Mutations in a nanobody designed against 3-dehydroquinate dehydratase

The target was 3-dehydroquinate dehydratase from a Candidatus Diapherotrites archaeon.

Target sequence: MIAVPITAESITGALEQIQEANKVADVIELRLDYLEKINESIMQELMQKAEKPVIVTFRKLNHGALIKDSERLSLLKKAIKSKAQMVDFEVETSQEIIQEAILSKQASQQIILSFHDFEKTPPLEELAKIVERMKLLNADVFKIVTFAANNEDSERVLSLIPRINAIHKKAIAFCMGEKGMQSRVECMKKGAFLTFASLKKGKESAPGQLTIKQVRDFLSDKNGKF

Starting nanobody, numbered sequentially along the chain: EVQLVESGGGQVETGGSLRLSCQASGSTSSVYMMAWFRQRPGKEREFVATIYKRDGFSTYGSSVKGRFTISRDNAKSTVYLQMNSLKPEDTAVYYCYARSRHSDSWGQGTQVTVSS

The two are predicted to dock like this:
Amino acid sequence: MIAVPITAESITGALEQIQEANKVADVIELRLDYLEKINESIMQELMQKAEKPVIVTFRKLNHGALIKDSERLSLLKKAIKSKAQMVDFEVETSQEIIQEAILSKQASQQIILSFHDFEKTPPLEELAKIVERMKLLNADVFKIVTFAANNEDSERVLSLIPRINAIHKKAIAFCMGEKGMQSRVECMKKGAFLTFASLKKGKESAPGQLTIKQVRDFLSDKNGKF
Amino acid sequence: EVQLVESGGGQVETGGSLRLSCQASGSTSSVYMMAWFRQRPGKEREFVATIYKRDGFSTYGSSVKGRFTISRDNAKSTVYLQMNSLKPEDTAVYYCYARSRHSDSWGQGTQVTVSS
Repeated sequence: MIAVPITAESITGALEQIQEANKVADVIELRLDYLEKINESIMQELMQKAEKPVIVTFRKLNHGALIKDSERLSLLKKAIKSKAQMVDFEVETSQEIIQEAILSKQASQQIILSFHDFEKTPPLEELAKIVERMKLLNADVFKIVTFAANNEDSERVLSLIPRINAIHKKAIAFCMGEKGMQSRVECMKKGAFLTFASLKKGKESAPGQLTIKQVRDFLSDKNGKF
Repeated sequence: EVQLVESGGGQVETGGSLRLSCQASGSTSSVYMMAWFRQRPGKEREFVATIYKRDGFSTYGSSVKGRFTISRDNAKSTVYLQMNSLKPEDTAVYYCYARSRHSDSWGQGTQVTVSS
């Protein structure tokens, strides 16, 4: 499945991007952190516009509205109550909040725990500790995204996918940056649950993100190269 | 802890240009992203631009895309905002922002005034 992040700053812009994403995406990620104004009513309106499964994400890094962390986390909890198919919590979020989310969700909903390293790819031992933390917190989906300096970094992150699948959890794992671009496609061949692609050029939410057209083209081409 | 000092603000005519600087000091090795935000008169603080340390990946707010350019000099721990084709609606206090794995930091802000 390919998820498209919605990165608009206005409600009108977000509704337009969702309408475009409905045509091409398998999953729609609502990046609430891009919106200049956000509350429960706005979030529900955006969710209702989506015709595909929704990930609600509210990164602590605020690209749009400046909001207290307690209010940000409150909206993520309300996304669970509003029956979002998936809700993303950063793995650095307090254990109490993550455990509350896991206990309060319906069985059909999935809690993603996400880890990002925007600078490097940790050694496999450190990545394994992150996976173990996500396991202990009982996440449904383990998302691990790091910055690749070389192909070995990407291979190390991709090696997590079969390990996560072996414990009956869903994996999202790939690398950012130029050396990570292939891993955004290769992760799917390794059994990842999702990869992320921008709706179009200029709507990227992370370094090295490909467009959804590019990702689909590369998945259909056994000899595809960047 | 990271300290941020902005400079380069001032008054300029419509259509003019300014270059803002933000120098980071202190525990800067863990900073992976820097950004500019602004607060226009009577408005909430809003996003302007980001730049990632590792590869220079940058994003822009829709109101400034194509007119503003964020850049970084890693050797000087400094981030720049080149502002071209300035409009009266760009009048604001501009804030530097830095993000590390464990914390974030804000600068004191610098005033930009664009006159007709």

All structures and binding outcomes were predictions drawn from modelled interfaces, not measurements.

1. The first mutant changed nanobody tyrosine 32 to serine in CDR1, and arginine 54 to serine and phenylalanine 57 to tyrosine in CDR2. Tyr32 had rested against target Phe118 and Glu119, Arg54 against target Phe147, and Phe57 along the target loop from Glu204 to Pro207. Predicted affinity decreased, and the starting design remained the running best. The mutant could not be placed reliably. The small serines may have covered the target's aromatic rings poorly, but no mutation could be blamed individually.

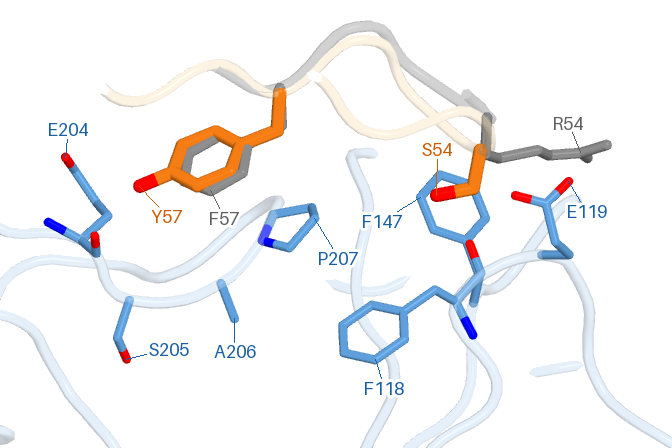
Phenylalanine 57 to tyrosine and arginine 54 to serine, overlaid on the earlier pose near target Phe147 and Pro207, with old side chains gray, new ones orange and target residues blue. Only one of the repeated predictions is pictured each time, with dashes for its possible hydrogen bonds; some don't hold up in repeat predictions, and the text doesn't count them.

2. Tyrosine 32, which lay against target Phe118 and Glu119, was changed to tryptophan. This mutant was predicted to bind far more tightly and became the running best. Trp32 kept both contacts and also reached target Leu61. Elsewhere, nanobody Phe47 met target Asn62, nanobody Thr59 hydrogen-bonded to the same residue, and nanobody Asp55 met target Pro207. The larger indole ring probably filled the space between target loops better.

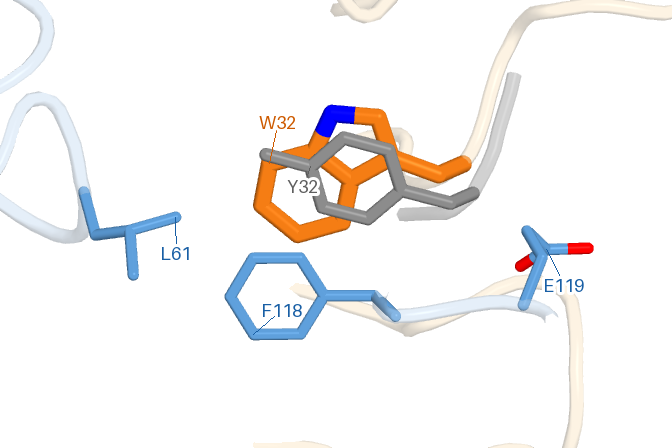
Tyrosine 32 to tryptophan, with target Leu61, Phe118 and Glu119.

3. Tyrosine 52 to asparagine in CDR2 was combined with tyrosine 97 to phenylalanine and arginine 101 to tyrosine in CDR3. Tyr52 had touched target Phe118 and Pro207, and Tyr97 target Ala65. Arg101 had formed salt bridges with the target's Glu92 and Asp117, touched its Phe115 and hydrogen-bonded to its His116 backbone. Predicted affinity fell sharply below that of the running best. No dependable pose emerged, though losing the charge pairs or the ring at position 52 was a plausible cause.

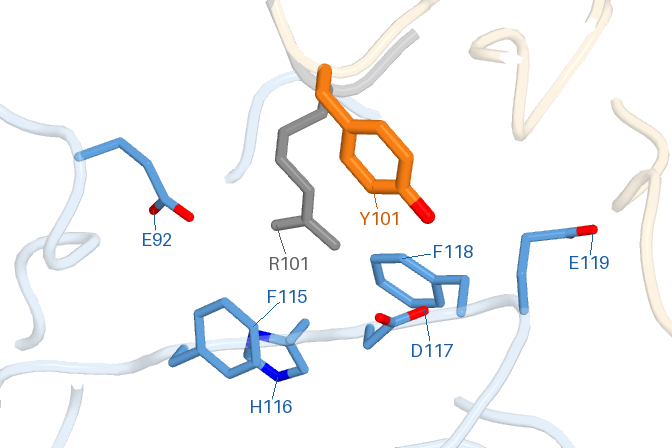
Arginine 101 to tyrosine, overlaid on the earlier pose near target Glu92, Phe115, His116 and Asp117.

4. Phenylalanine 57 to tyrosine was paired with arginine 101 to asparagine. Phe57 had lined target residues Glu204 to Pro207, while Arg101 had paired with target Glu92 and Asp117. The mutations were expected to reduce affinity greatly and were dropped. The new contacts were uncertain. Short, neutral asparagine could not form salt bridges, and the added hydroxyl at position 57 may also have fitted poorly.

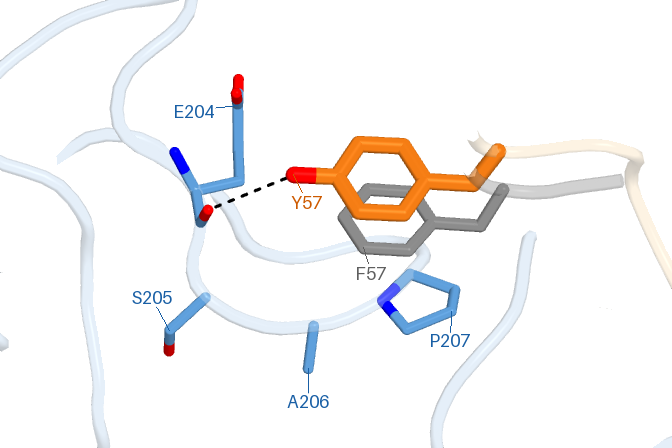
Phenylalanine 57 to tyrosine, with target Glu204, Ser205, Ala206 and Pro207.

5. Lysine 53 in CDR2, which only grazed target Glu119, was changed to tyrosine. The mutant was predicted to bind far more weakly than the running best. Tyr53 made no consistent target contact. Removing a positive charge near the glutamate may have cost an attraction that the ring could not replace.

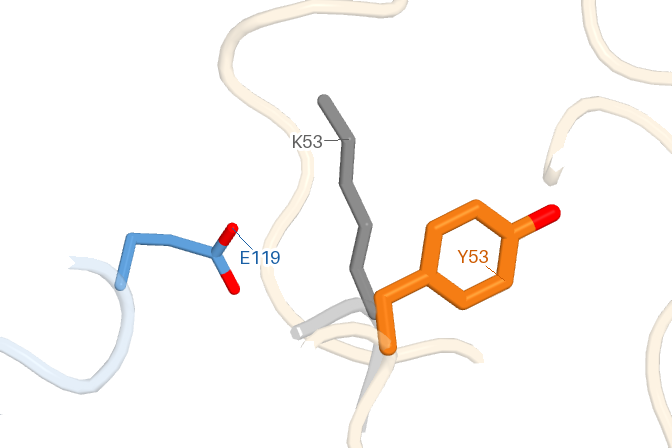
Lysine 53 to tyrosine, with target Glu119.

6. Lysine 53 to arginine was combined with histidine 102 to tyrosine in CDR3. Lys53 had brushed target Glu119, and His102 had lacked a regular partner. Predicted affinity increased, and both mutations joined Trp32 in the running best. Arg53 formed a salt bridge with target Glu119, probably helped by its longer reach, and Tyr102 settled against target Glu92. Either contact, or both, could have supplied the gain.

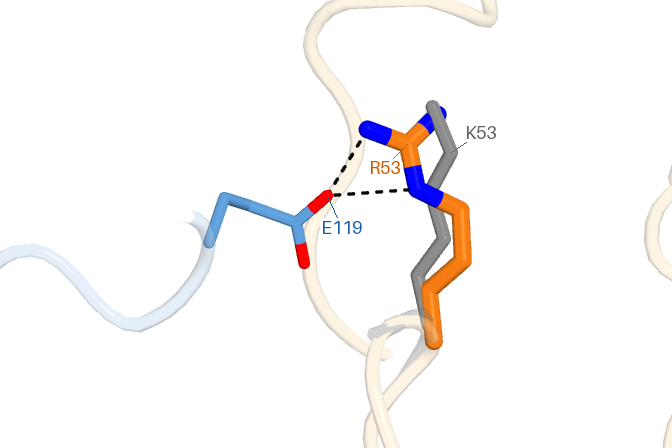
Lysine 53 to arginine, with target Glu119.

7. Serine 103 in CDR3, which had no lasting target contact, was changed to glutamate. Predicted affinity decreased steeply, so mutant 6 remained the running best. Glu103 found no partner either, and nanobody Trp32, Phe37 and Phe47 lost contact with target Leu61, Ala65 and Asn62, respectively. A new negative charge beside nanobody Asp104 may have disturbed the loop, although the contacts did not establish this.

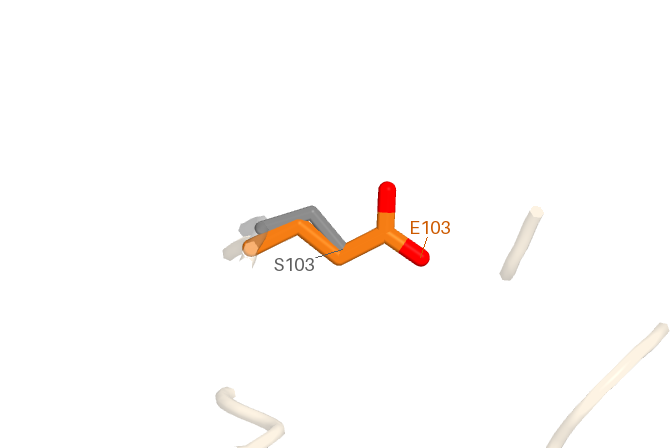
Serine 103 to glutamate, with no target residue close enough to be drawn.

8. Three CDR3 mutations came together: arginine 99 to alanine, serine 103 to glutamate and aspartate 104 to glycine. Arg99 had lain against target Lys60 and hydrogen-bonded to its backbone, bringing two positive charges close; the other two had no stable target contacts. The mutant was predicted to bind more tightly and became the running best. All three new residues lightly touched target Leu61, and Glu103 also grazed target Lys60. Nanobody Met33 and Thr50 gained contacts with target Asn62, including a hydrogen bond from Thr50, while nanobody Phe37, Phe47 and Asp55 gave up some packing. Relief of charge repulsion, or a more flexible loop without Asp104, may explain why glutamate was accommodated here but not in mutant 7.

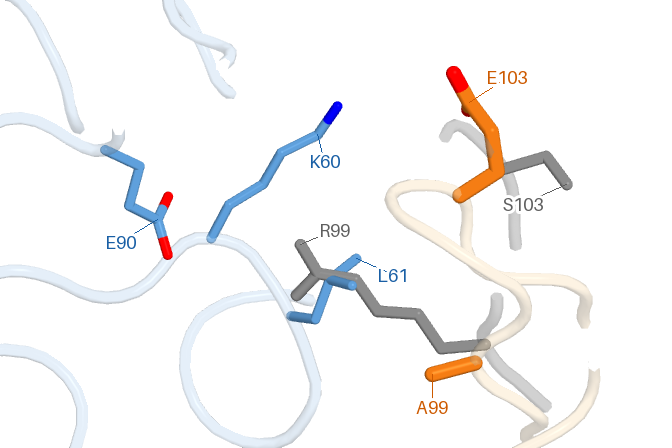
Arginine 99 to alanine and serine 103 to glutamate, with target Lys60, Leu61 and Glu90.

9. Aspartate 55 to glycine in CDR2 was paired with glutamate 103 to glycine. Asp55 had rested on target Phe147, and Glu103 had skimmed target Lys60 and Leu61. The pair was expected to reduce affinity greatly and was not kept. Gly55 only brushed target Phe147 and Pro207, and Gly103 had no regular partner. Despite some new packing elsewhere, nanobody Met33 and Thr50 lost their hold on target Asn62. The glycines may have left the loops too mobile.

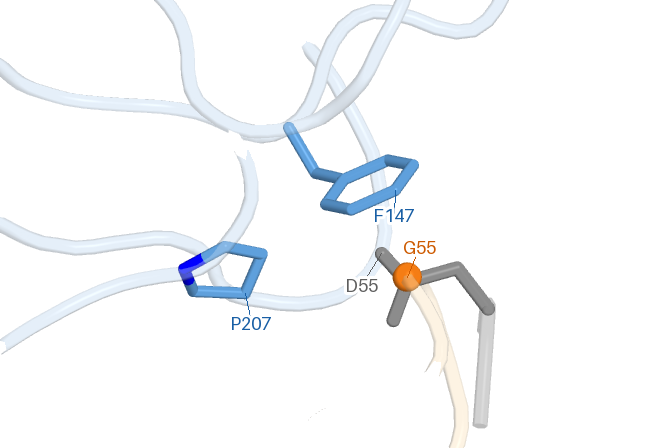
Aspartate 55 to glycine, with target Phe147 and Pro207.

10. This mutant changed tryptophan 32 to tyrosine, arginine 54 to lysine and tyrosine 102 to asparagine. Trp32 had contacted target Phe118 and Glu119, Arg54 target Glu119 and Phe147, and Tyr102 target Glu92 and the Lys60 backbone. Predicted affinity dropped far below that of the running best, and no reliable pose was obtained. Undoing the mutation of mutant 2 probably contributed, although all three side chains became smaller.

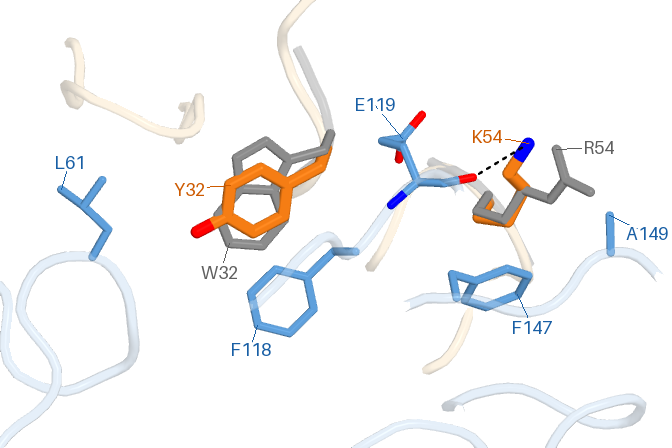
Arginine 54 to lysine and tryptophan 32 to tyrosine, with target Leu61, Phe118, Glu119 and Phe147.

11. Glutamate 103, in marginal contact with target Lys60 and Leu61, was changed to alanine. The mutant was predicted to bind far more weakly and was set aside. Its placement was uncertain, and such light contacts did not explain so large an effect. In this version of the loop, glutamate may have offered attraction to target Lys60 or supported the loop's shape.

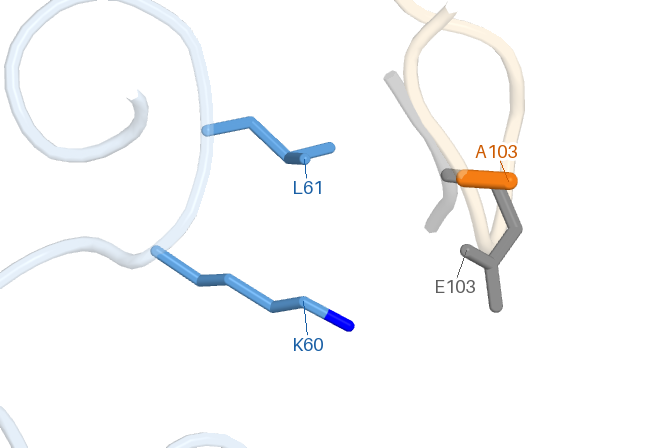
Glutamate 103 to alanine, overlaid on the earlier pose near target Lys60 and Leu61.

12. Aspartate 55 to leucine, tyrosine 97 to histidine and glycine 104 to phenylalanine were combined. Asp55 had touched target Phe147, and Gly104 had grazed target Leu61. Tyr97 had lain against target Asn62 and Ala65, hydrogen-bonding to the Asn62 backbone. Predicted affinity decreased greatly, leaving the running best unchanged. Leu55 reached target Phe147, Met176 and Pro207, and Phe104 met target Lys60, but His97 only brushed target Ala65. The hydrogen bonds from nanobody positions 50 and 97 to target Asn62 disappeared, a loss that the added hydrophobic packing apparently could not offset.

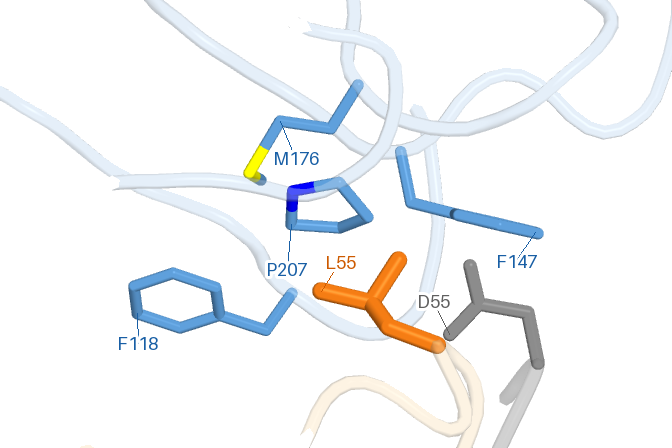
Aspartate 55 to leucine, with target Phe118, Phe147, Met176 and Pro207.

13. Phenylalanine 57 to leucine was paired with glutamate 103 to glutamine. Phe57 had covered target Glu204, Ala206 and Pro207, and Glu103 had lightly touched target Lys60 and Leu61. The mutant was predicted to bind much more weakly than the running best and could not be positioned with confidence. Loss of the flat ring, the negative charge or both may have been responsible.

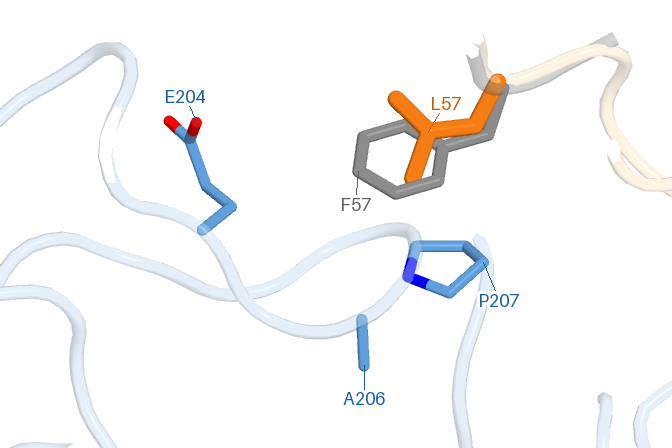
Phenylalanine 57 to leucine, overlaid on the earlier pose near target Glu204, Ala206 and Pro207.

14. Arginine 54, which lay against target Glu119 and Phe147, was changed to histidine. This mutation was expected to reduce affinity sharply and was not retained. No trustworthy pose resulted. Histidine, shorter and mostly neutral, was probably less able to span a carboxylate and an aromatic ring.

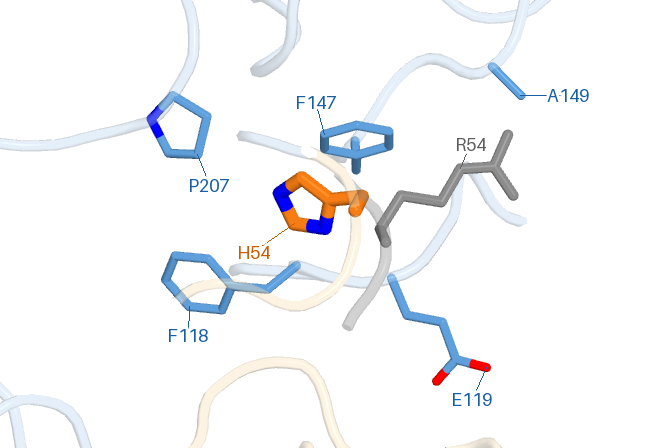
Arginine 54 to histidine, with target Phe118, Glu119 and Phe147.

15. Arginine 53 to alanine was combined with tyrosine 102 to threonine. Arg53 had formed the salt bridge to target Glu119, while Tyr102 had touched target Glu92 and made a backbone hydrogen bond to target Lys60. Predicted affinity decreased greatly against the running best. The new contacts could not be assigned, but loss of the charge pair or the aromatic packing was a likely cause.

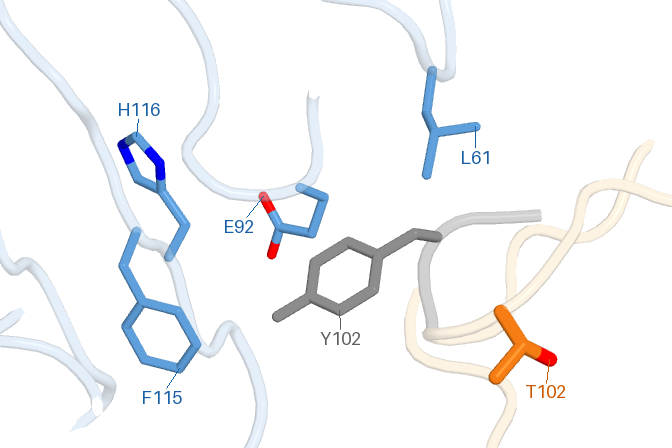
Tyrosine 102 to threonine, overlaid on the earlier pose near target Leu61, Glu92, Phe115 and His116.

Mutant 8 was the best design overall. It carried Trp32, Arg53, Ala99, Tyr102, Glu103 and Gly104, had a confidently modelled interface, and was predicted to bind far more tightly than the starting nanobody.

Final sequence: EVQLVESGGGQVETGGSLRLSCQASGSTSSVWMMAWFRQRPGKEREFVATIYRRDGFSTYGSSVKGRFTISRDNAKSTVYLQMNSLKPEDTAVYYCYAASRYEGSWGQGTQVTVSS

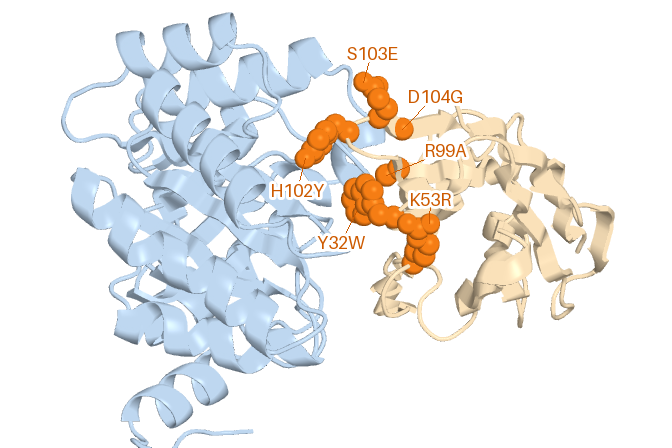
The final complex, with the target pale blue, the nanobody pale orange and the side chains that differ from the start as orange spheres.

The predictions favored aromatic and positively charged side chains around target Phe118, Glu119 and Phe147. Nanobody Trp32 had the clearest support, and single mutations also argued for keeping Arg54 and a positive residue at position 53, where arginine formed a salt bridge. Nanobody Tyr52 on target Phe118, Phe57 on the target's Pro207 loop and Tyr102 on target Glu92 were supported only by combined mutations, as were the hydrogen bonds from nanobody Thr50 and Tyr97 to target Asn62. Near target Lys60, the predictions favored nanobody Glu103, but only in the loop that also carried the small Ala99 and Gly104. They disfavored mutants that shrank the interface aromatics, traded hydrogen bonds for hydrophobic bulk or replaced nanobody Arg101, although its salt bridges were not evident in the final model.